User: The target is isoform 3 of cilia- and flagella-associated protein 70, from Tetrapoda: MEQVPSAGRLVQITVTEGYDLKGFKGDTPVTFIRAEFNQVVLGDSAKITVSPEGSAKYNFTSSFEFNPEGGITSDDLAHKPVFLTVTEVLPKEKKQKEEKTLILGQAVVDLLPLLEVQS

The starting design is an 85-residue minibinder: SLVTITITFNAKPIEEVDDDDDDDDDDDDEEEEKFRKKNLKVYEKMRKEGKLSPNGFFFLRRTKDENGKIKYTVGPAHVEVEEEN

Folding the sequences together gives this model.
Amino acid sequence: MEQVPSAGRLVQITVTEGYDLKGFKGDTPVTFIRAEFNQVVLGDSAKITVSPEGSAKYNFTSSFEFNPEGGITSDDLAHKPVFLTVTEVLPKEKKQKEEKTLILGQAVVDLLPLLEVQS
Amino acid sequence: SLVTITITFNAKPIEEVDDDDDDDDDDDDEEEEKFRKKNLKVYEKMRKEGKLSPNGFFFLRRTKDENGKIKYTVGPAHVEVEEEN
């Protein structure tokens, strides 16, 4: 069993819903979200079909540990955002063995103001 | 302690991002890295210009204009932060 000698902060990021999403060729793309922090993939959401209104309810939670005493400074946070990549999974058009993907967009979450304690 | 960040995002374009670097290779293995580099560049520029919201959240979207040229746009997102002690 592993013990953590100093208290870190567990950061959980939940992406509940995206709005105004458009597929590359169609109005109802199948999409998923990949979360990355510090060049490490935290995880992928389930594949969600975007509604005709342009929304998708991902309800996707990923997490990482943040320990300010462990060497991550405020300056480091300014350069290490969380990336949430929205990727469309394209339907197979021929006898392709693998689905093809296309990045629709990417969200950047600035951790600096979110992880500072403010009154 | 636990910090919970709850995100909803809107992909609606609000502002076109200037793009001096528009040679976009169609190599699938590098597409995510190119997008991440572009997004980080936009993020740093917006921070320097003081255009980031207090929550520092935005969505970089890739689209095609009516001439087929790829454009990058940015739009707002909503972030709620909940902290448990």

How does it sit?

Advisor: All structures and binding outcomes here are computed predictions, not measurements. The binder's first strand pairs with the target backbone from L10 to Y19, and its third strand pairs with target Q106 and V108. Its first helix lies across target F83, I103 and V108. I'll label target residues as such; the others are the binder's.

User: Binder V3 touches target L115, T8 grazes target Y19, and E32 lies on target I103 near the like-charged target E36. Does V3->T + T8->V + E32->L cost any binding?

Advisor: No cost; predicted binding holds, and the start remains the baseline. T3 hydrogen-bonds to target R9, V8 meets target E17 and Y19, and L32 removes the charge conflict. These contacts don't explain why nothing is gained.

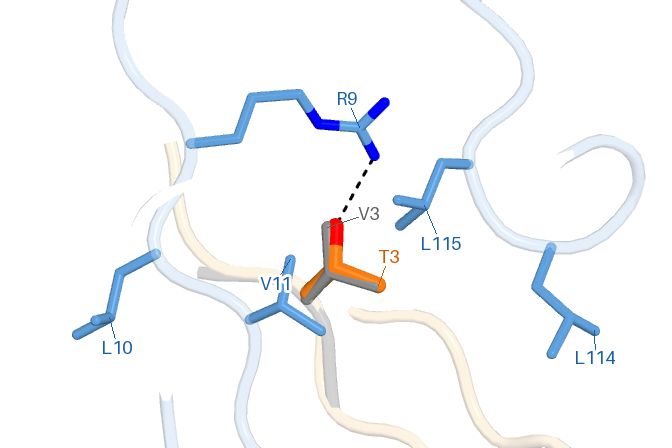
V3->T, with the old side chain gray, the new one orange, and target residues including R9 and L115 blue. Throughout, dashed lines are the polar contacts of just the one model drawn; the text counts only contacts that most of the models share.

User: E44 skims target A78 and H79, F59 covers target V86 and G105 through A107, and K64 touches target F24. Describe the affinity change from E44->R + F59->A + K64->T.

Advisor: Predicted affinity holds steady, so the baseline stays. A59 reaches only target A107, T64 grazes target F24, and R44 has no lasting partner. Backbone pairing may hold the third strand despite the smaller side chains.

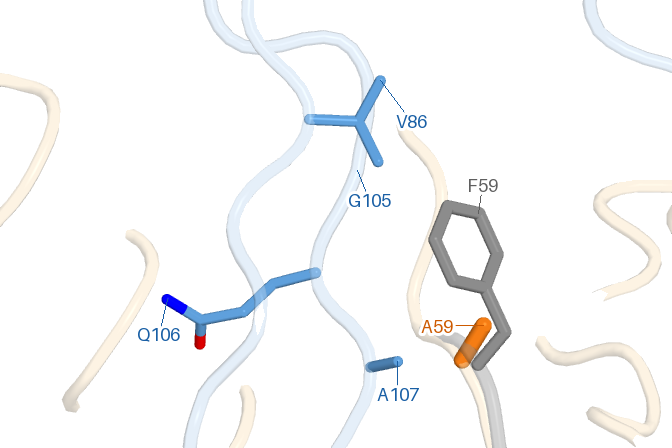
F59->A beside target V86, G105, Q106 and A107.

User: I7 contacts target I13, V15 and L84, N10 hydrogen-bonds to target D20, and E83 forms a salt bridge with target R9. Is I7->V + N10->G + E83->Y an improvement?

Advisor: No; modelled binding is neither better nor worse, and nothing carries forward. V7 retains target V15 and L84, G10 loses the hydrogen bond, and Y83 meets target L114. New packing may offset the lost polar contacts.

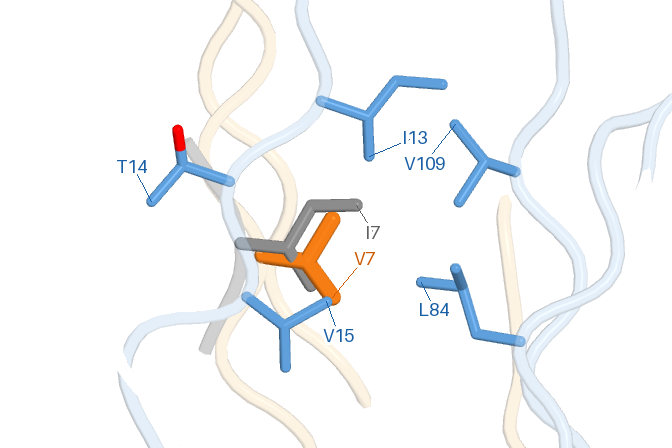
I7->V among target I13, V15 and L84.

User: F9 reaches among target V15, L21, I33, Y58 and V86, D28 grazes target K100, and A77 has no stable contact. Could F9->I + D28->V + A77->L cost some grip?

Advisor: No, the predicted grip tightens, and this mutant becomes the baseline. I9 keeps its backbone pairing but rests only against target V15, V28 brushes target T101, and L77 reaches target A107. Isoleucine's preference for strands and leucine's added packing could both help, though neither is tested alone.

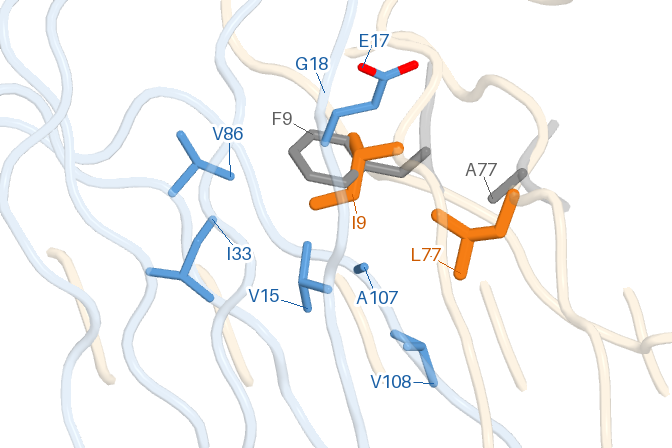
F9->I + A77->L with target V15, I33, V86 and A107.

User: V3 now touches target R9 and L115, N10 touches target Y19, and R47 pairs with the charge of target D110. What's V3->L + N10->D + R47->Y likely to do to binding?

Advisor: Likely nothing, by the predictions, so the baseline stands. L3 retains target L115, D10 makes only glancing contact, and Y47 disengages. The salt bridge from R47 appears dispensable.

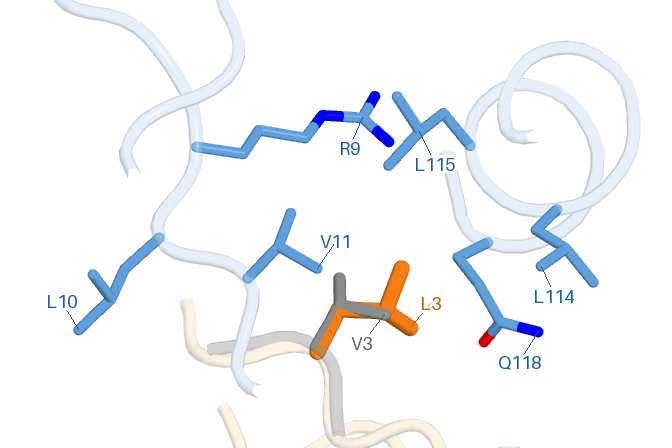
V3->L near target R9, L10 and L115.

User: T6 skims target T14 and T16, F58 lies against target V108, and L60 pairs with the backbone of target Q106. Quick check on T6->R + F58->L + L60->F: gain, loss, or wash?

Advisor: A predicted wash, so it isn't kept. R6 stays peripheral and L58 loses side-chain packing, but positions 58 and 60 retain their backbone hydrogen bonds, which probably matter more.

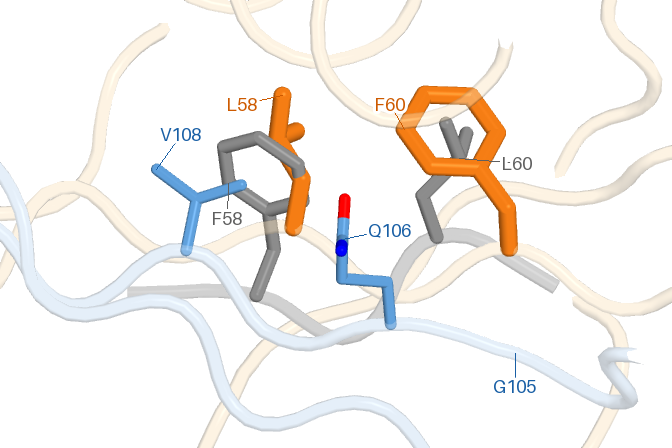
F58->L + L60->F alongside target G105, Q106 and V108.

User: L2 touches target L10 and Q12, binder R36 forms a salt bridge with target E36, and Y43 hydrogen-bonds to target D110. Does L2->I + R36->E + Y43->F cost anything?

Advisor: No, computed binding holds, and the baseline is unchanged. The salt bridge and hydrogen bond disappear, but I2 packs as before and F43 still covers target V108 and D110, which may suffice.

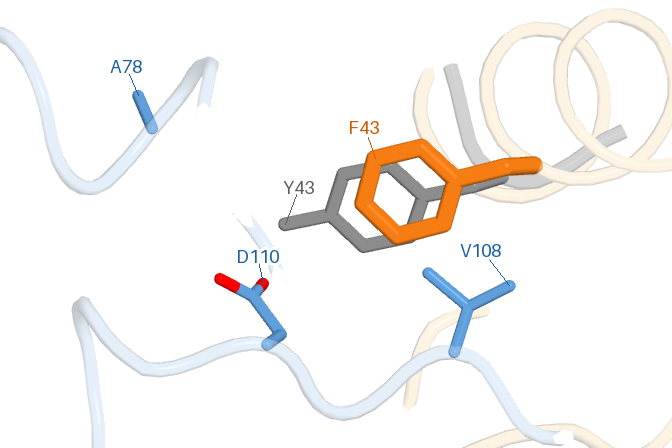
Y43->F beside target A78, V108 and D110.

User: N10 touches target Y19, F57 spans target V109, D110 and L114, and L77 meets target A107. How does affinity change with N10->V + F57->V + L77->F?

Advisor: Predicted affinity falls, and the mutant is dropped. V57 retains only target V109, V10 makes little contact, and F77 finds no new partner. Reduced coverage at 57 or extra bulk at 77 could be responsible.

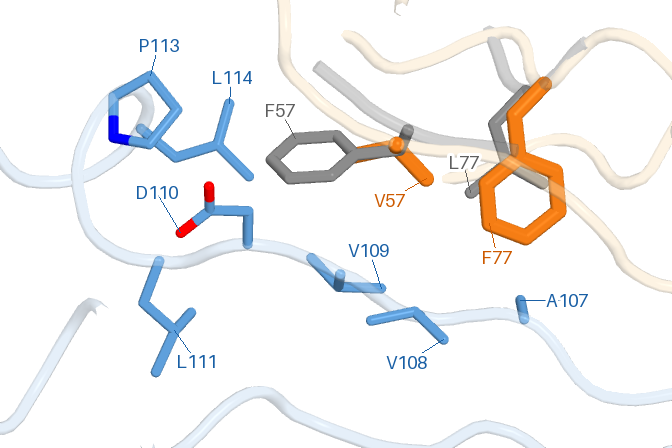
F57->V + L77->F with target A107, V109, D110 and L114.

User: I7 touches target L84, Y43 contacts target V108 and D110, and L52 has no steady partner. Does I7->V + Y43->R + L52->Y improve binding?

Advisor: No, it is predicted to be about the same, so the baseline stays. V7 meets target V15 and L84, while Y52 remains unengaged. R43 touches target P81 and forms a salt bridge with target D110, plausibly replacing tyrosine's contribution.

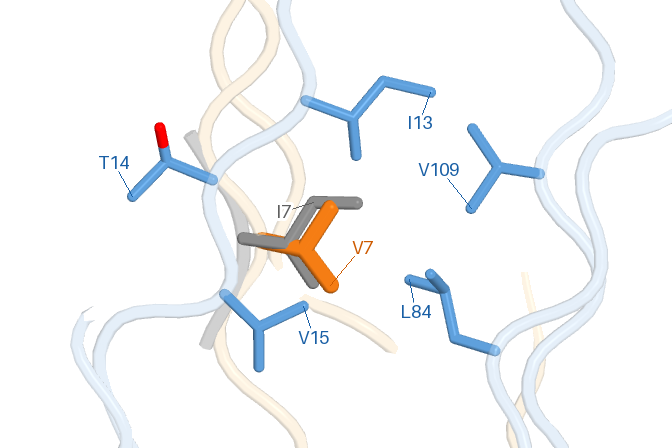
I7->V near target V15, L84 and V109.

User: E31 grazes target I103, E32 sits near target E36, and F58 rests on target V108. Could E31->Q + E32->L + F58->V loosen the grip?

Advisor: No, the modelled grip tightens, making this the baseline. Q31 lies against target L102 and I103 and hydrogen-bonds to the latter's backbone. L32 removes a like charge, and V58 keeps only backbone pairing. Glutamine can donate a hydrogen bond where glutamate cannot, and E32->L appeared in a neutral mutant earlier, so Q31 is a plausible but unproven contributor.

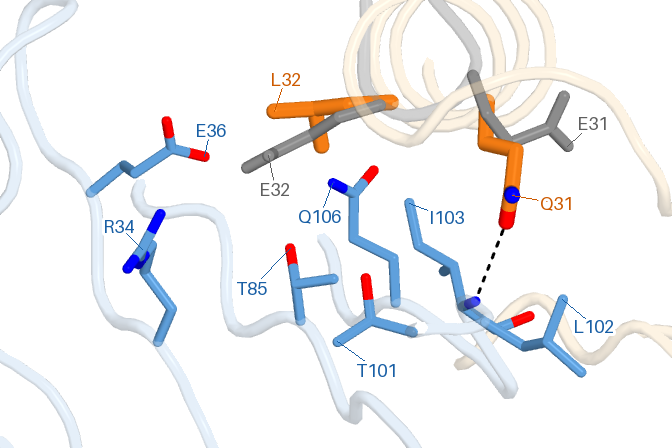
E31->Q + E32->L beside target E36, L102 and I103.

User: Binder D24 touches target F24, L32 touches target I103, and F59 covers target V86 and G105 through A107. What's D24->N + L32->I + F59->Y likely to do?

Advisor: It is expected to diminish binding, so it isn't kept. N24 loses contact, while I32 and Y59 keep their partners. Elsewhere, R36 loses its salt bridge and the binder loop loses packing with target P113 and L114. Burying tyrosine's hydroxyl may be costly, but the cause is unresolved.

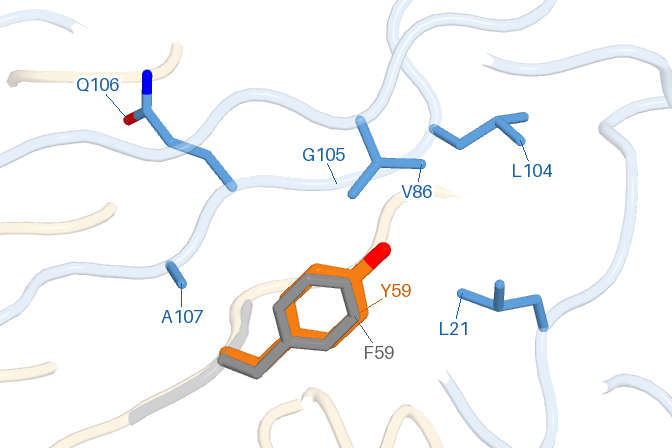
F59->Y among target V86, G105, Q106 and A107.

User: F35 covers target I103, G105 and Q106, F57 spans target V109, D110, P113 and L114, and T63 skims target F24. Is F35->I + F57->Q + T63->G a gain, loss, or wash?

Advisor: A predicted gain, and the new baseline. I35 keeps the same partners, and G63 stays marginal. Q57 gives up target P113 and L114 but hydrogen-bonds to the backbone of target D110. An amide may suit that backbone edge, although the credit belongs to the mutations together.

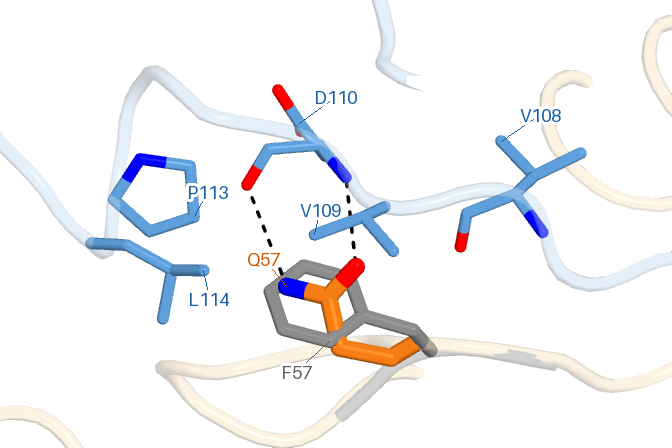
F57->Q beside target V109, D110, P113 and L114.

User: I7 rests on target V15, N10 grazes target Y19 and D20, and V79 touches target L114. Does I7->A + N10->I + V79->K cost us binding?

Advisor: Yes, predicted binding weakens, so the baseline stands. A7 keeps its backbone bonds but loses its packing, I10 adds nothing, and K79 leaves target L114. Lost hydrophobic contact is the likely reason.

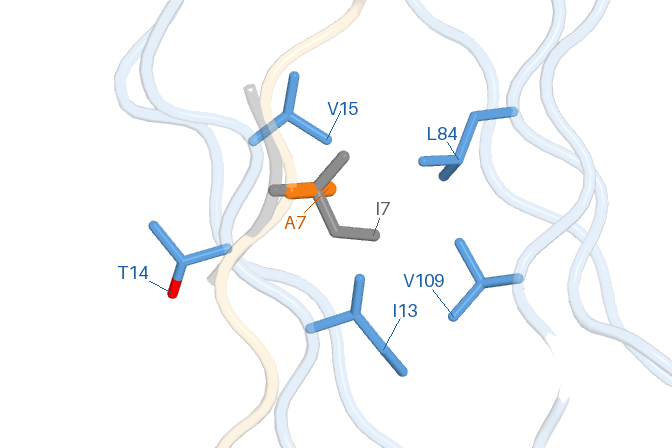
I7->A near target I13, V15 and L84.

User: I5 contacts target I13 and L114, L32 now touches target T85, and I70 meets target F24. Describe the affinity change from I5->M + L32->R + I70->R.

Advisor: Predicted affinity falls sharply, and the mutant is discarded. M5 additionally reaches target V109 and L111, R32 lands near target R34, and R70 loses target F24. Charge repulsion, lost packing or crowding by methionine could each contribute.

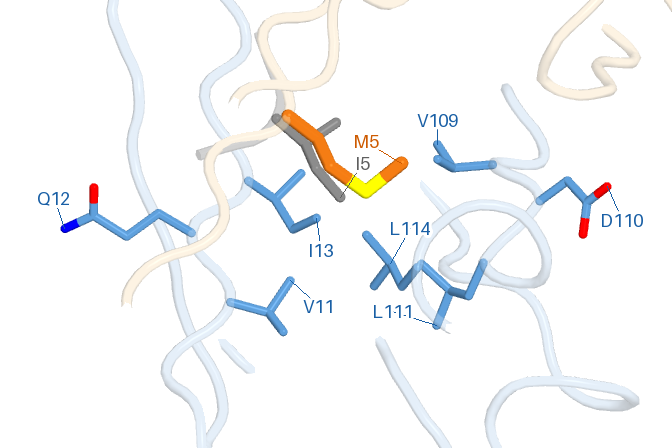
I5->M among target I13, V109, L111 and L114.

User: I9 touches target V15, V28 now rests on target I103, and Q31 engages target L102 and I103. Is I9->F + V28->D + Q31->E an improvement?

Advisor: No, a large predicted regression, so the baseline stays. F9 regains broad contact, including target L21, I33 and V86, but D28 and E31 both disengage. Carboxylates probably suit the nonpolar patch around target I103 poorly.

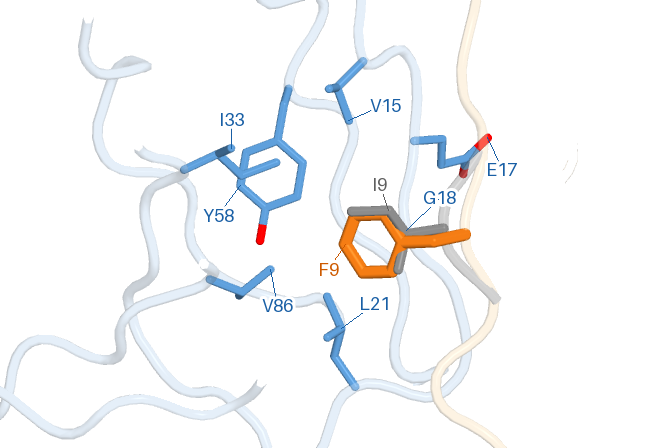
I9->F among target V15, L21, I33, Y58 and V86.

User: I7 meets target V15, K64 touches target F24, and V81 contacts target L114 and Q118. Could I7->Y + K64->V + V81->L cost some grip?

Advisor: Yes, the predicted grip loosens greatly, and nothing carries forward. Y7 shifts to target L84 and V109 and loses a hydrogen bond to target T16. V64 retains its partner, but L81 disengages. The larger residues at 7 and 81 may disturb a close fit.

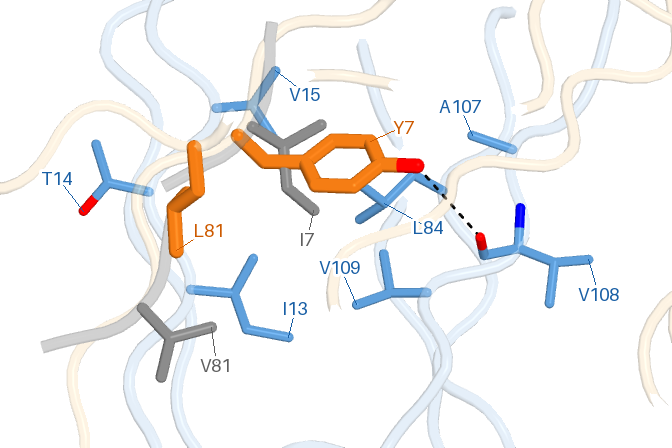
I7->Y + V81->L with target V15, L84 and V109.

User: Q31 engages target L102 and I103, L60 pairs with target Q106, and V81 touches target L114 and Q118. What's Q31->A + L60->I + V81->I likely to do?

Advisor: Likely diminish binding, according to the predictions, so it isn't adopted. A31 loses the hydrogen bond and scarcely reaches target I103, I60 keeps its pairing, and I81 loses target Q118. The losses at 31 and 81 are both plausible causes.

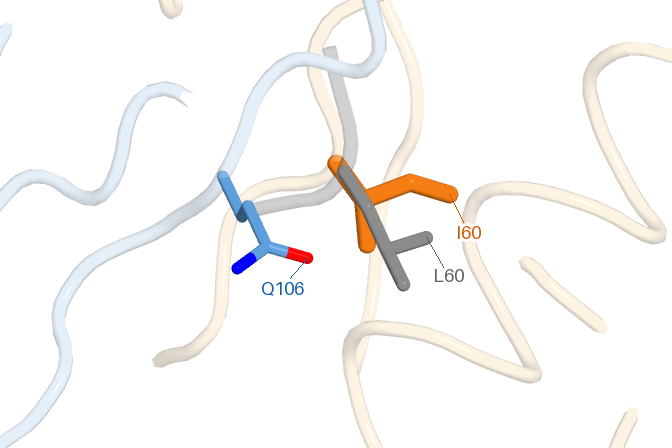
L60->I beside target Q106.

User: Which design is best overall?

Advisor: The current baseline, predicted to bind far better than the start, carries F9->I + D28->V + E31->Q + E32->L + F35->I + F57->Q + F58->V + T63->G + A77->L.

Its sequence is: SLVTITITINAKPIEEVDDDDDDDDDDVDEQLEKIRKKNLKVYEKMRKEGKLSPNGQVFLRRGKDENGKIKYTVGPLHVEVEEEN

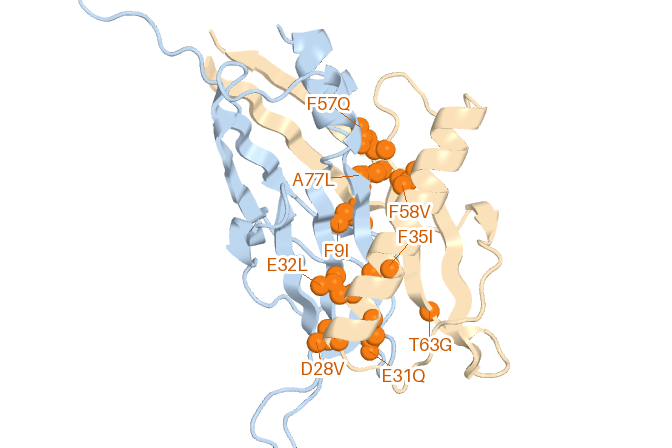
The final complex, with the target pale blue, the binder pale orange, and side chains that differ from the start as orange spheres.

User: What does this target want from a binder?

Advisor: The predictions favor backbone pairing along target L10 to Y19 and L104 to V108, supported by moderately sized hydrophobic side chains. Since the mutations come in groups, individual preferences are inferences. The favored pattern has isoleucine at binder positions 5 and 9, isoleucine or valine at 7, leucine at 77 against target A107, and valines at 79 and 81 against target L114. On the helix, it has aliphatic residues at 28, 32 and 35, around target I103 and T85. Glutamines at 31 and 57 supply hydrogen bonds to the target backbone at I103 and D110. Positions 3, 43 and 58 tolerate some variety.

The predictions argue against acids at 28 and 31, alanine or tyrosine at 7, larger residues at 81, and positive charges in place of the hydrophobic contacts at 32, 70 and 79.